Q: The target is an SRPBCC family protein from Actinomycetes.

Target sequence: MGAFELTREIARDPATVWGVLGDVERTPEWYEAIVRVTPLAAPAVDAGAGARFELVRALPGGQAINVVEVTEFEPLERLTLTSRSGPTPFTYRYSLEPSPTGTRLTLHGDISAEGLSGPAGLLGPLATPLFKNGMRTNLGVLARLVEGS

Starting minibinder: DREVSEELRRTFKKVFKLLKEEASEEESERLARAEAKVFKALEGGDFQEAFDIFLHFMEKFNGRRRRRRRRRRRRRRRRRRRR

Predicted complex (target, then binder):
């Protein structure tokens, strides 16, 4: 299990960044591996919190399906996605703050290797830096997408 | 970067070796094919792809094992309920 943090300056106001980041169905536009997002349920109490989505990833052996839940949803400020399925359960917490040049986006990722049982558990300590690098690339695409709009 | 690549290769080799030691013949063939794909990605420097290939494979591999265990438990319970 491991945690990482990434910070990215984006040359657009928080509302513009939120228009993409906060809309989970737009995730395939910037998150390289995800090809489809399908809503499963809508929250009854909080705007967005409790919503669940099916995420389809394209991998070299076929498609992988993950179910994620929005566990924090504060428009213009915070989106937290939690997945409890698959070999690496995760929590990704995105925070937006105004900055002099636009928006400071912070991603705190917490990745569990609990799904890697037996010998596969040896890969756990190596997983965090790989997922961090992947997310750094995704945030770069997000920044370019938002900045070009 | 070179040191991370070598550590990742060594770790994958150990993981596949250990998985194969307890695998059935059919499972060993699936493991060998997955190993080849993982190491092809590692040779190309595609470390994230190698990890994604492995994780996807393990999800399917573990699912098949769970189904076989459930079938064995059902057969054992049926036999015990037969007089």
């Amino acid at each position: 299990m491991g945690a990482f943090e990434l910070t990215r300056e984006i040359a657009r106001d928080p509302a513009t960044v939120w228009g993409v980041l906060g809309d989970v169905e737009r995730t395939p536009e910037w998150y390289e591996a995800i090809v489809r997002v399908t809503p499963l349920a809508a929250p009854a109490v909080d705007a967005g919190a409790g919503a669940r989505f099916e995420l389809v990833r394209a991998l070299p052996g076929g498609q992988a399906i993950n179910v994620v839940e929005v566990t924090e949803f504060e428009p213009l400020e915070r989106l937290t996605l939690t997945s409890r399925s698959g070999p690496t359960p995760f929590t990704y917490r995105y925070s937006l703050e105004p900055s002099p040049t636009g928006t400071r986006l912070t991603l705190h990722g917490d990745i569990s290797a609990e799904g890697l049982s037996g010998p596969a558990g040896l890969l756990g300590p190596l997983a965090t830096p790989l997922f961090k690098n992947g997310m750094r690339t995704n945030l770069g695409v997000l920044a370019r997408l938002v900045e070009g709009s | 970067d070179r040191e991370v690549s070598e550590e990742l290769r060594r770790t994958f080799k150990k993981v596949f070796k250990l998985l194969k030691e307890e695998a059935s013949e059919e499972e060993s063939e699936r493991l060998a094919r997955a190993e080849a794909k993982v190491f092809k990605a590692l040779e190309g420097g595609d470390f994230q792809e190698a990890f994604d290939i492995f994780l996807h494979f393990m999800e399917k591999f573990n699912g098949r094992r769970r189904r076989r265990r459930r079938r064995r438990r059902r057969r054992r319970r049926r036999r015990r309920r037969r007089r």

A: All structures and binding outcomes here are computed predictions, and none comes from an experiment.

Q: The first step swaps the binder's Leu19Arg and Glu49Asp. What happens?

A: The variant is expected to be a weaker binder, so the starting design remains the parent. In helix 1, Arg19 keeps leucine's contact with target Pro119 and adds a hydrogen bond to the backbone of Ser117. In helix 3, the shorter Asp49 loses glutamate's contact with target Pro60. That lost reach may outweigh the new bond, though either swap could be responsible.

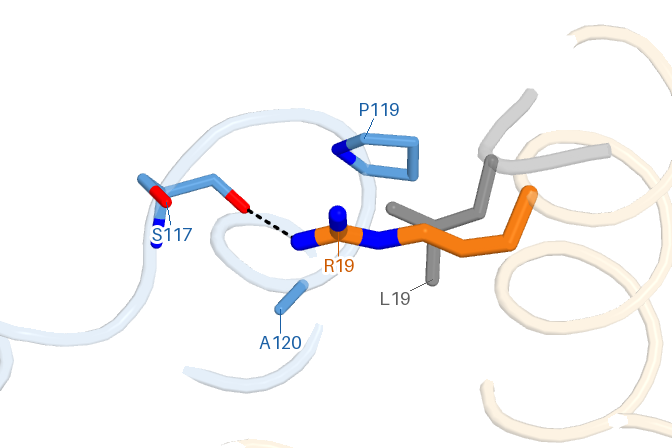
Leu19Arg beside target Ser117, Pro119 and Ala120, with the old side chain gray, the new one orange and target residues blue. Each close-up shows one of several predicted models, with close polar atoms joined by dashes; the description keeps to bonds found in a majority of the models.

Q: What about Lys14Ile with Ala36Arg?

A: Predicted binding is about the same, and the parent stays. Binder Lys14 rests against target Leu122, which isoleucine only grazes. Position 36, in helix 2, has no lasting contact with the target as alanine or arginine. Both sites seem peripheral.

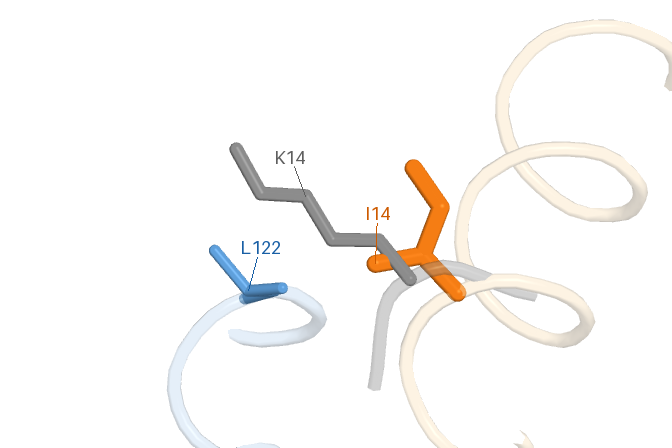
Lys14Ile in the binder, with target Leu122.

Q: And Leu19Ile on its own?

A: It is expected to bind much like the parent and is not kept. Both side chains lie against target Pro119. They match in size and are equally nonpolar, so the branch point appears to matter little.

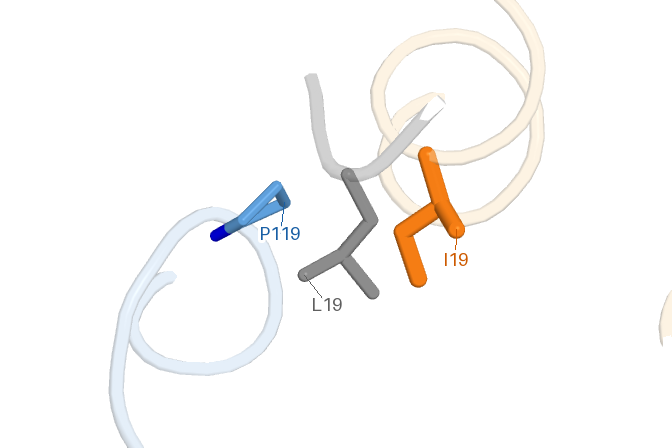
Leu19Ile beside target Pro119.

Q: How does Leu19Tyr fare?

A: This design is expected to be a stronger binder and becomes the parent. Tyr19 meets the same target Pro119, while binder Val15 loses contact with target Ala120, and binder His56 with target Ala64. The contacts alone don't explain the gain, but aromatic rings often stack well on proline, and tyrosine may offer it a better surface.

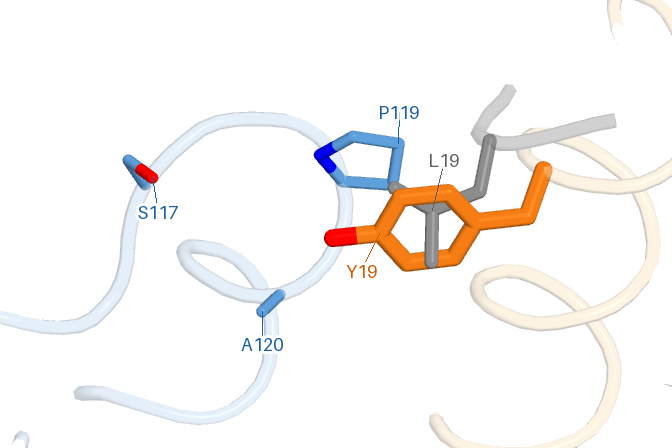
Leu19Tyr with target Ser117, Pro119 and Ala120.

Q: What does Arg82Asn do?

A: Expected binding is essentially unchanged, so the Tyr19 parent stays. Position 82 lies near the binder's arginine-rich end, where neither side chain engages the target. Far away, binder Val4 picks up target Pro129, with no evident benefit.

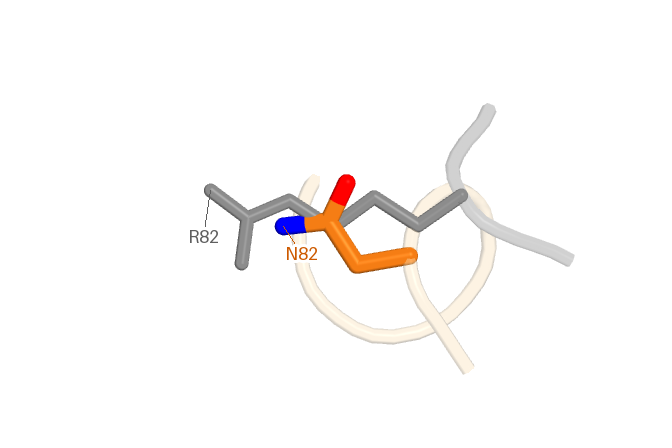
Arg82Asn, with the old binder laid onto the new pose and no target residue near enough to draw.

Q: Suppose the step is Leu8Met with Tyr19Ile.

A: A weaker binder is expected, and both swaps are dropped. Met8, in helix 1, touches target Leu126 and Leu130 just as leucine does, and Ile19 still meets target Pro119. Isoleucine has already performed like leucine at 19, so giving up the ring could account for the loss. Methionine's own effect is unclear.

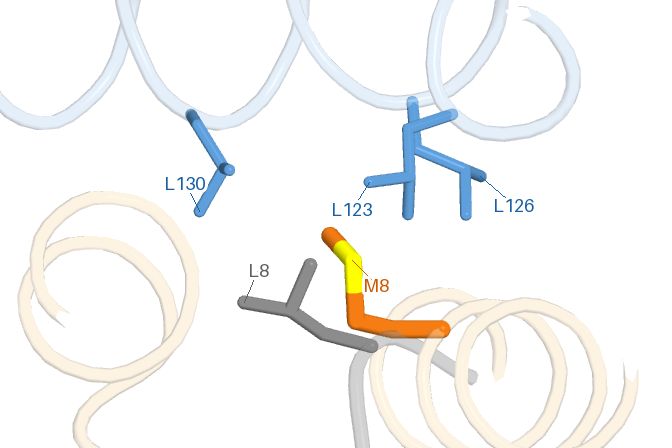
Leu8Met among target Leu123, Leu126 and Leu130.

Q: And Val15Leu together with Glu59Pro?

A: The pair is expected to make a weaker binder than the parent, which stays. Binder Val15 touches target Pro119 and Leu122. Leucine also reaches Ala120 and Leu123, but binder Thr11 loses target Leu126. Pro59 gives up glutamate's light touch on target Gly86 and Pro87. Proline lacks the backbone NH that a helix uses for hydrogen bonding, so it may distort helix 3. Crowding by Leu15 is also possible.

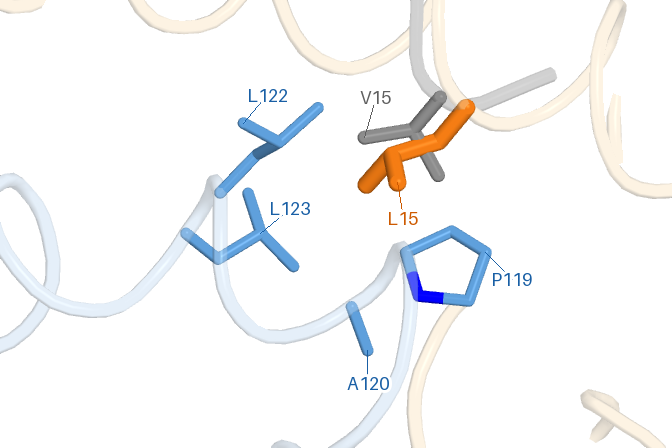
Val15Leu with target Pro119, Ala120, Leu122 and Leu123.

Q: What comes of Leu18Lys and Leu55Lys?

A: This is expected to be a far weaker binder and is discarded. In the parent, Leu18 of helix 1 covers target Pro119, and Leu55 of helix 3 covers target Pro87. The variant cannot be placed reliably on the target, so its contacts are unknown. Putting charges against both nonpolar rings plausibly undermines the fit.

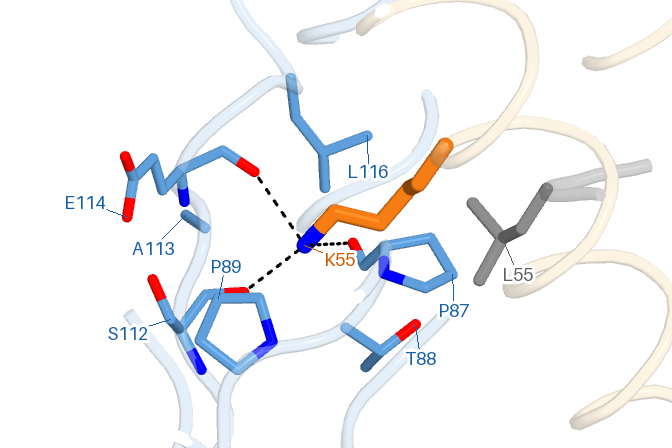
Leu55Lys with nearby target residues, including Pro87, Thr88 and Leu116.

Q: How about Thr11Tyr with Phe12Met?

A: Again, a much weaker binder is expected, and the parent is retained. Binder Thr11 nestles among target Leu122, Leu123 and Leu126, whereas tyrosine keeps only Leu126. Met12 still touches target Leu123, as phenylalanine does, but binder Lys14 loses target Leu122. Tyrosine may be too bulky where the helices meet, and losing the ring at 12 could add to the cost.

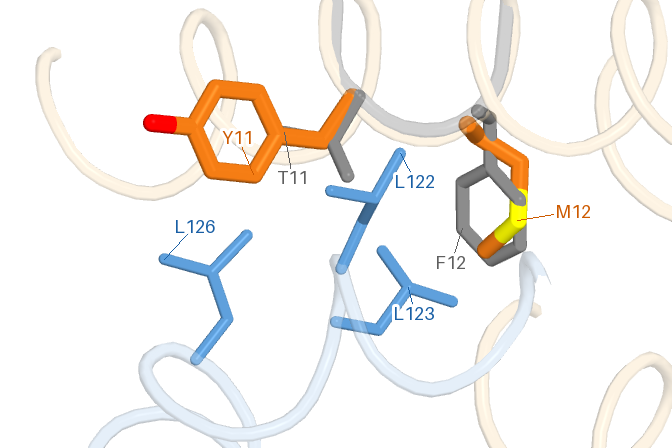
Thr11Tyr and Phe12Met facing target Leu122, Leu123 and Leu126.

Q: What is the effect of Leu8Gln alone?

A: The design is expected to be a far weaker binder, so Leu8 stays. Leucine spans target Leu126 and Leu130, while glutamine holds only Leu130. Binder His56 also loses target Leu59, although binder Phe47 gains target Leu130 and binder Phe51 gains target Leu116. This single swap suggests that position 8 needs a hydrophobic side chain, since the target's leucines offer a polar amide no hydrogen-bond partner.

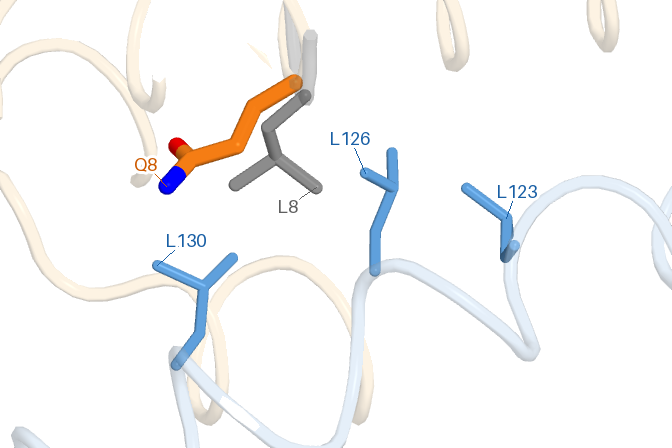
Leu8Gln beside target Leu123, Leu126 and Leu130.

Q: Where do Phe47Asp and Gln48Leu lead?

A: They give what is expected to be a far stronger binder, which becomes the parent. Both sit early in helix 3. Position 47 only brushes target Leu130, before and after. Gln48 skims target Leu130, Phe131 and Gly134, whereas Leu48 settles against Phe131. Binder Val4 also gains target Pro129, and binder Phe51 gains target Thr88. Leucine probably suits the aromatic surface better than an amide, and aspartate may stabilize the start of the helix, but their contributions cannot be separated.

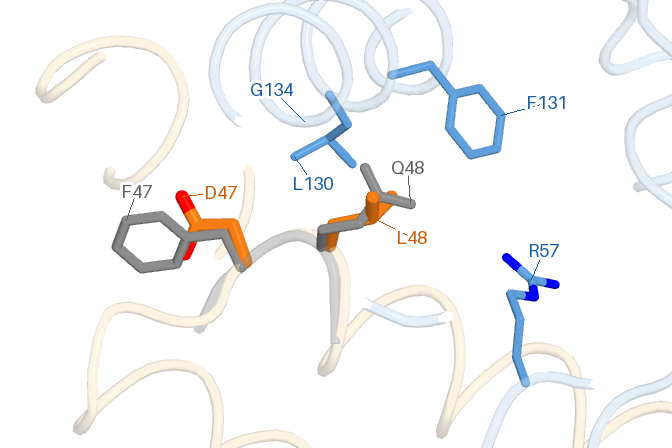
Gln48Leu and Phe47Asp with target Arg57, Leu130, Phe131 and Gly134.

Q: What if the swaps are Leu8Tyr and Phe51Tyr?

A: A far weaker binder is expected, and neither is kept. Tyr8 preserves leucine's contacts with target Leu126 and Leu130. Binder Phe51 sits among target Thr88, Leu123, Ala127, Leu130 and Phe131, and tyrosine there loses Leu130. Binder Val4 and Val15 lose target Pro129 and Leu123, respectively. New hydrogen bonds from binder Tyr19 to the target backbone at Ser117 and Ala120 do not rescue the design. A hydroxyl in a largely nonpolar pocket, or extra bulk at 8, may disturb the fit.

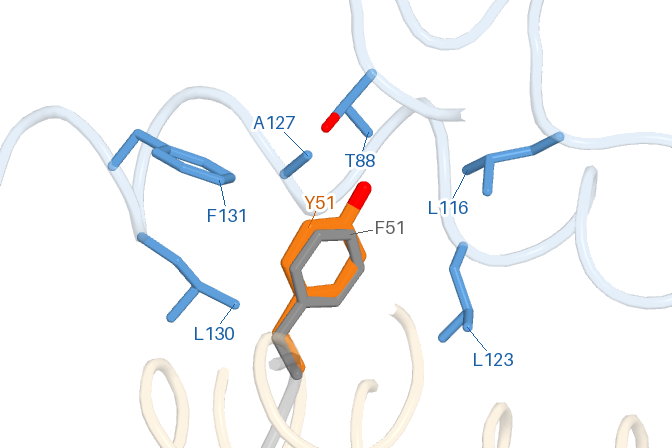
Phe51Tyr among target Thr88, Leu116, Leu123, Ala127, Leu130 and Phe131.

Q: And Leu18Ser with Phe54Met?

A: This pair is also expected to yield a much weaker binder, leaving the parent in place. Ser18 still touches target Pro119 but has little nonpolar surface to offer. Phe54, in helix 3, lies against target Ala120 and Leu123, while methionine keeps only Leu123. Neighboring contacts shift too, with binder Val15 trading target Leu123 for Ala120. Both swaps probably thin the hydrophobic cover over this end of the target helix.

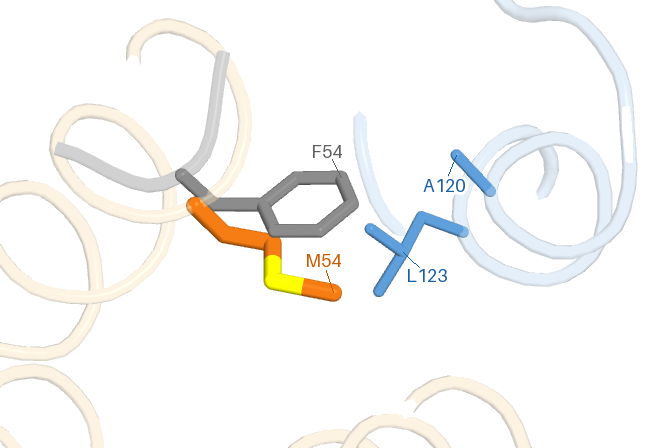
Phe54Met beside target Ala120 and Leu123.

Q: What happens with Phe12Lys and Leu48Ile?

A: The result is expected to be a far weaker binder and is set aside. Lys12 loses phenylalanine's contact with target Leu123, and Ile48 touches target Leu130 in place of Phe131. Binder Val15, Phe51 and Phe54 each give up a contact, while new ones form farther along helix 3, including a hydrogen bond from binder Asn62 to target Ser117. A charge at 12 likely disrupts the hydrophobic center, though the altered branching at 48 may share the blame.

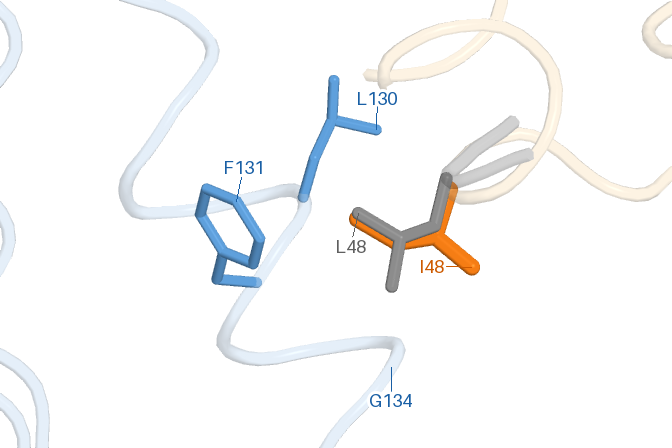
Leu48Ile with target Leu130, Phe131 and Gly134.

Q: How do Asp52Val and His56Gly compare with the parent?

A: They are expected to leave binding about level and are not carried forward. Binder Asp52 forms a salt bridge with target Arg57 and touches target Leu59. Valine lies against both without the charge pairing. Gly56, a turn along helix 3, loses histidine's contact with Leu59. Neither the salt bridge nor the histidine seems essential, unless valine's packing offsets their loss.

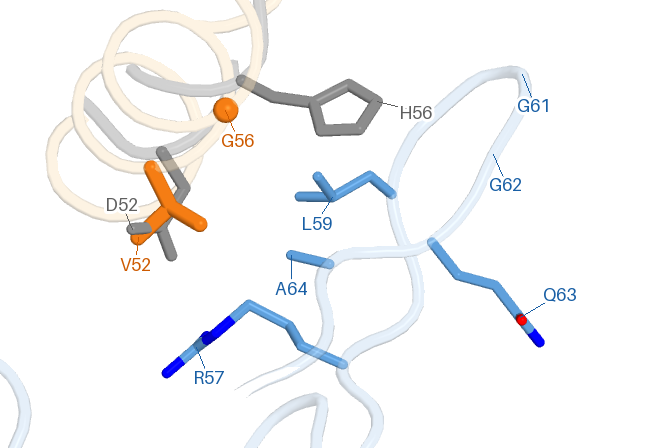
Asp52Val and His56Gly near target Arg57, Leu59 and Ala64.

Q: What about Leu18Lys paired with Phe54Leu?

A: Expect a weaker binder, so the parent is unchanged. Lys18 keeps target Pro119 and adds Leu122, presumably using the hydrocarbon part of its side chain. Leu54 keeps target Leu123 but, like methionine, misses Ala120. Binder Leu8 also loses target Leu130. The missing ring at 54 may contribute. Lys18 fits into a bound pose here, which hints that Lys55 was a substantial part of the earlier double-lysine loss.

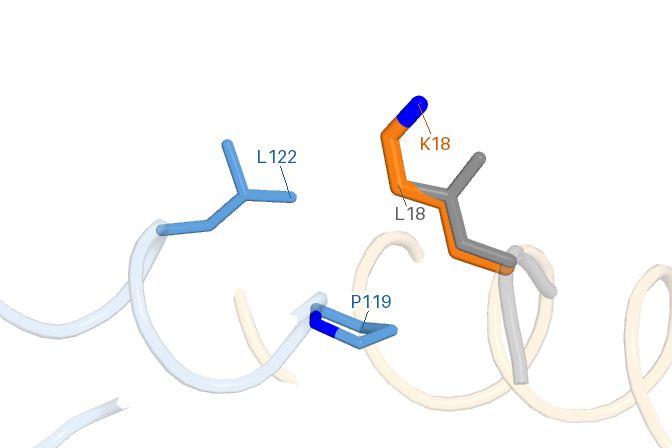
Leu18Lys beside target Pro119 and Leu122.

Q: And Val4Leu with Asp52Asn?

A: This design is expected to be a stronger binder and becomes the parent. Leu4, early in helix 1, meets target Pro129 and Leu130 as valine does, perhaps covering them more fully. Asn52 stays against target Arg57 but gives up the salt bridge and target Leu59. Binder Leu48 gains target Leu130, while binder Phe51 loses target Thr88. Better packing around Leu130 is a plausible cause, though neither swap appears alone.

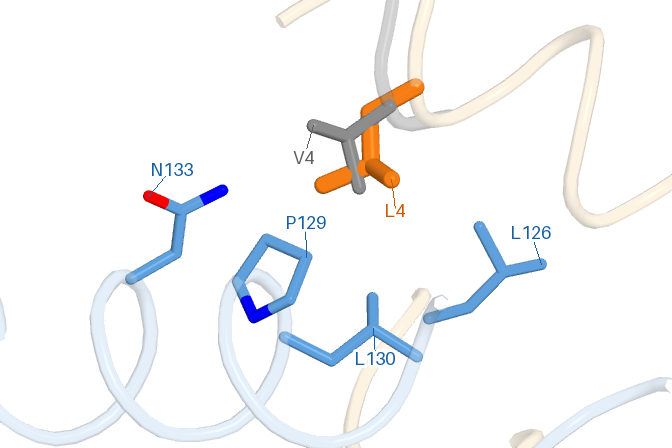
Val4Leu with target Leu126, Pro129, Leu130 and Asn133.

Q: Which design is best overall?

A: The one carrying Val4Leu, Leu19Tyr, Phe47Asp, Gln48Leu and Asp52Asn. It is expected to be a far stronger binder than the starting design, and its interface is predicted with confidence.

Final sequence: DRELSEELRRTFKKVFKLYKEEASEEESERLARAEAKVFKALEGGDDLEAFNIFLHFMEKFNGRRRRRRRRRRRRRRRRRRRR

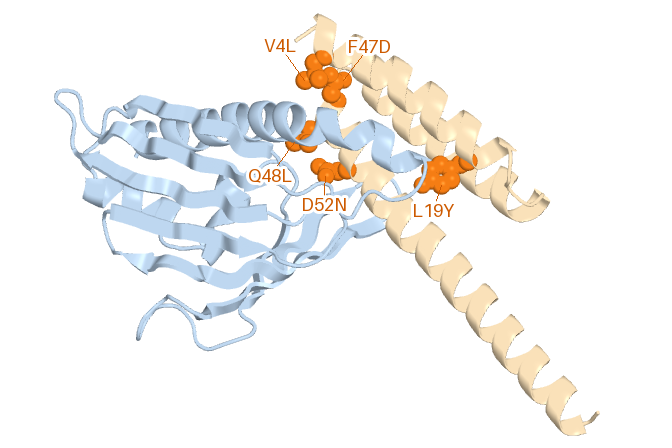
The whole final complex, with the target pale blue, the binder pale orange and side chains that differ from the start as orange spheres.

Q: What does this target want from a binder?

A: The predictions favor close hydrophobic packing by binder helices 1 and 3 against the target's helical stretch from Pro119 to Phe131.

In helix 1, they favor leucines at 4 and 8, near target Pro129, Leu130 and Leu126. Compact Thr11 and Val15, along with Phe12, suit the surface around target Leu122 and Leu123. Leu18 and Tyr19 cover target Pro119, with tyrosine preferred at 19 over leucine or isoleucine.

In helix 3, the favored set is Leu48 against target Phe131, Phe51 in the neighboring nonpolar pocket, Phe54 over target Ala120 and Leu123, and Leu55 on target Pro87. Asp47 is favored alongside Leu48, and Glu49 reaches target Pro60. Binder positions 14, 36, 52, 56 and 82 look more tolerant, and the salt bridge to target Arg57 appears dispensable.

The clearest thing to avoid is a polar residue at binder position 8. Paired swaps also argue, less directly, against charges at 12 or 55, tyrosine at 8, 11 or 51, losing the ring at 54, and proline within helix 3. In these predictions, added hydrogen bonds at the edge do not make up for disturbed hydrophobic packing.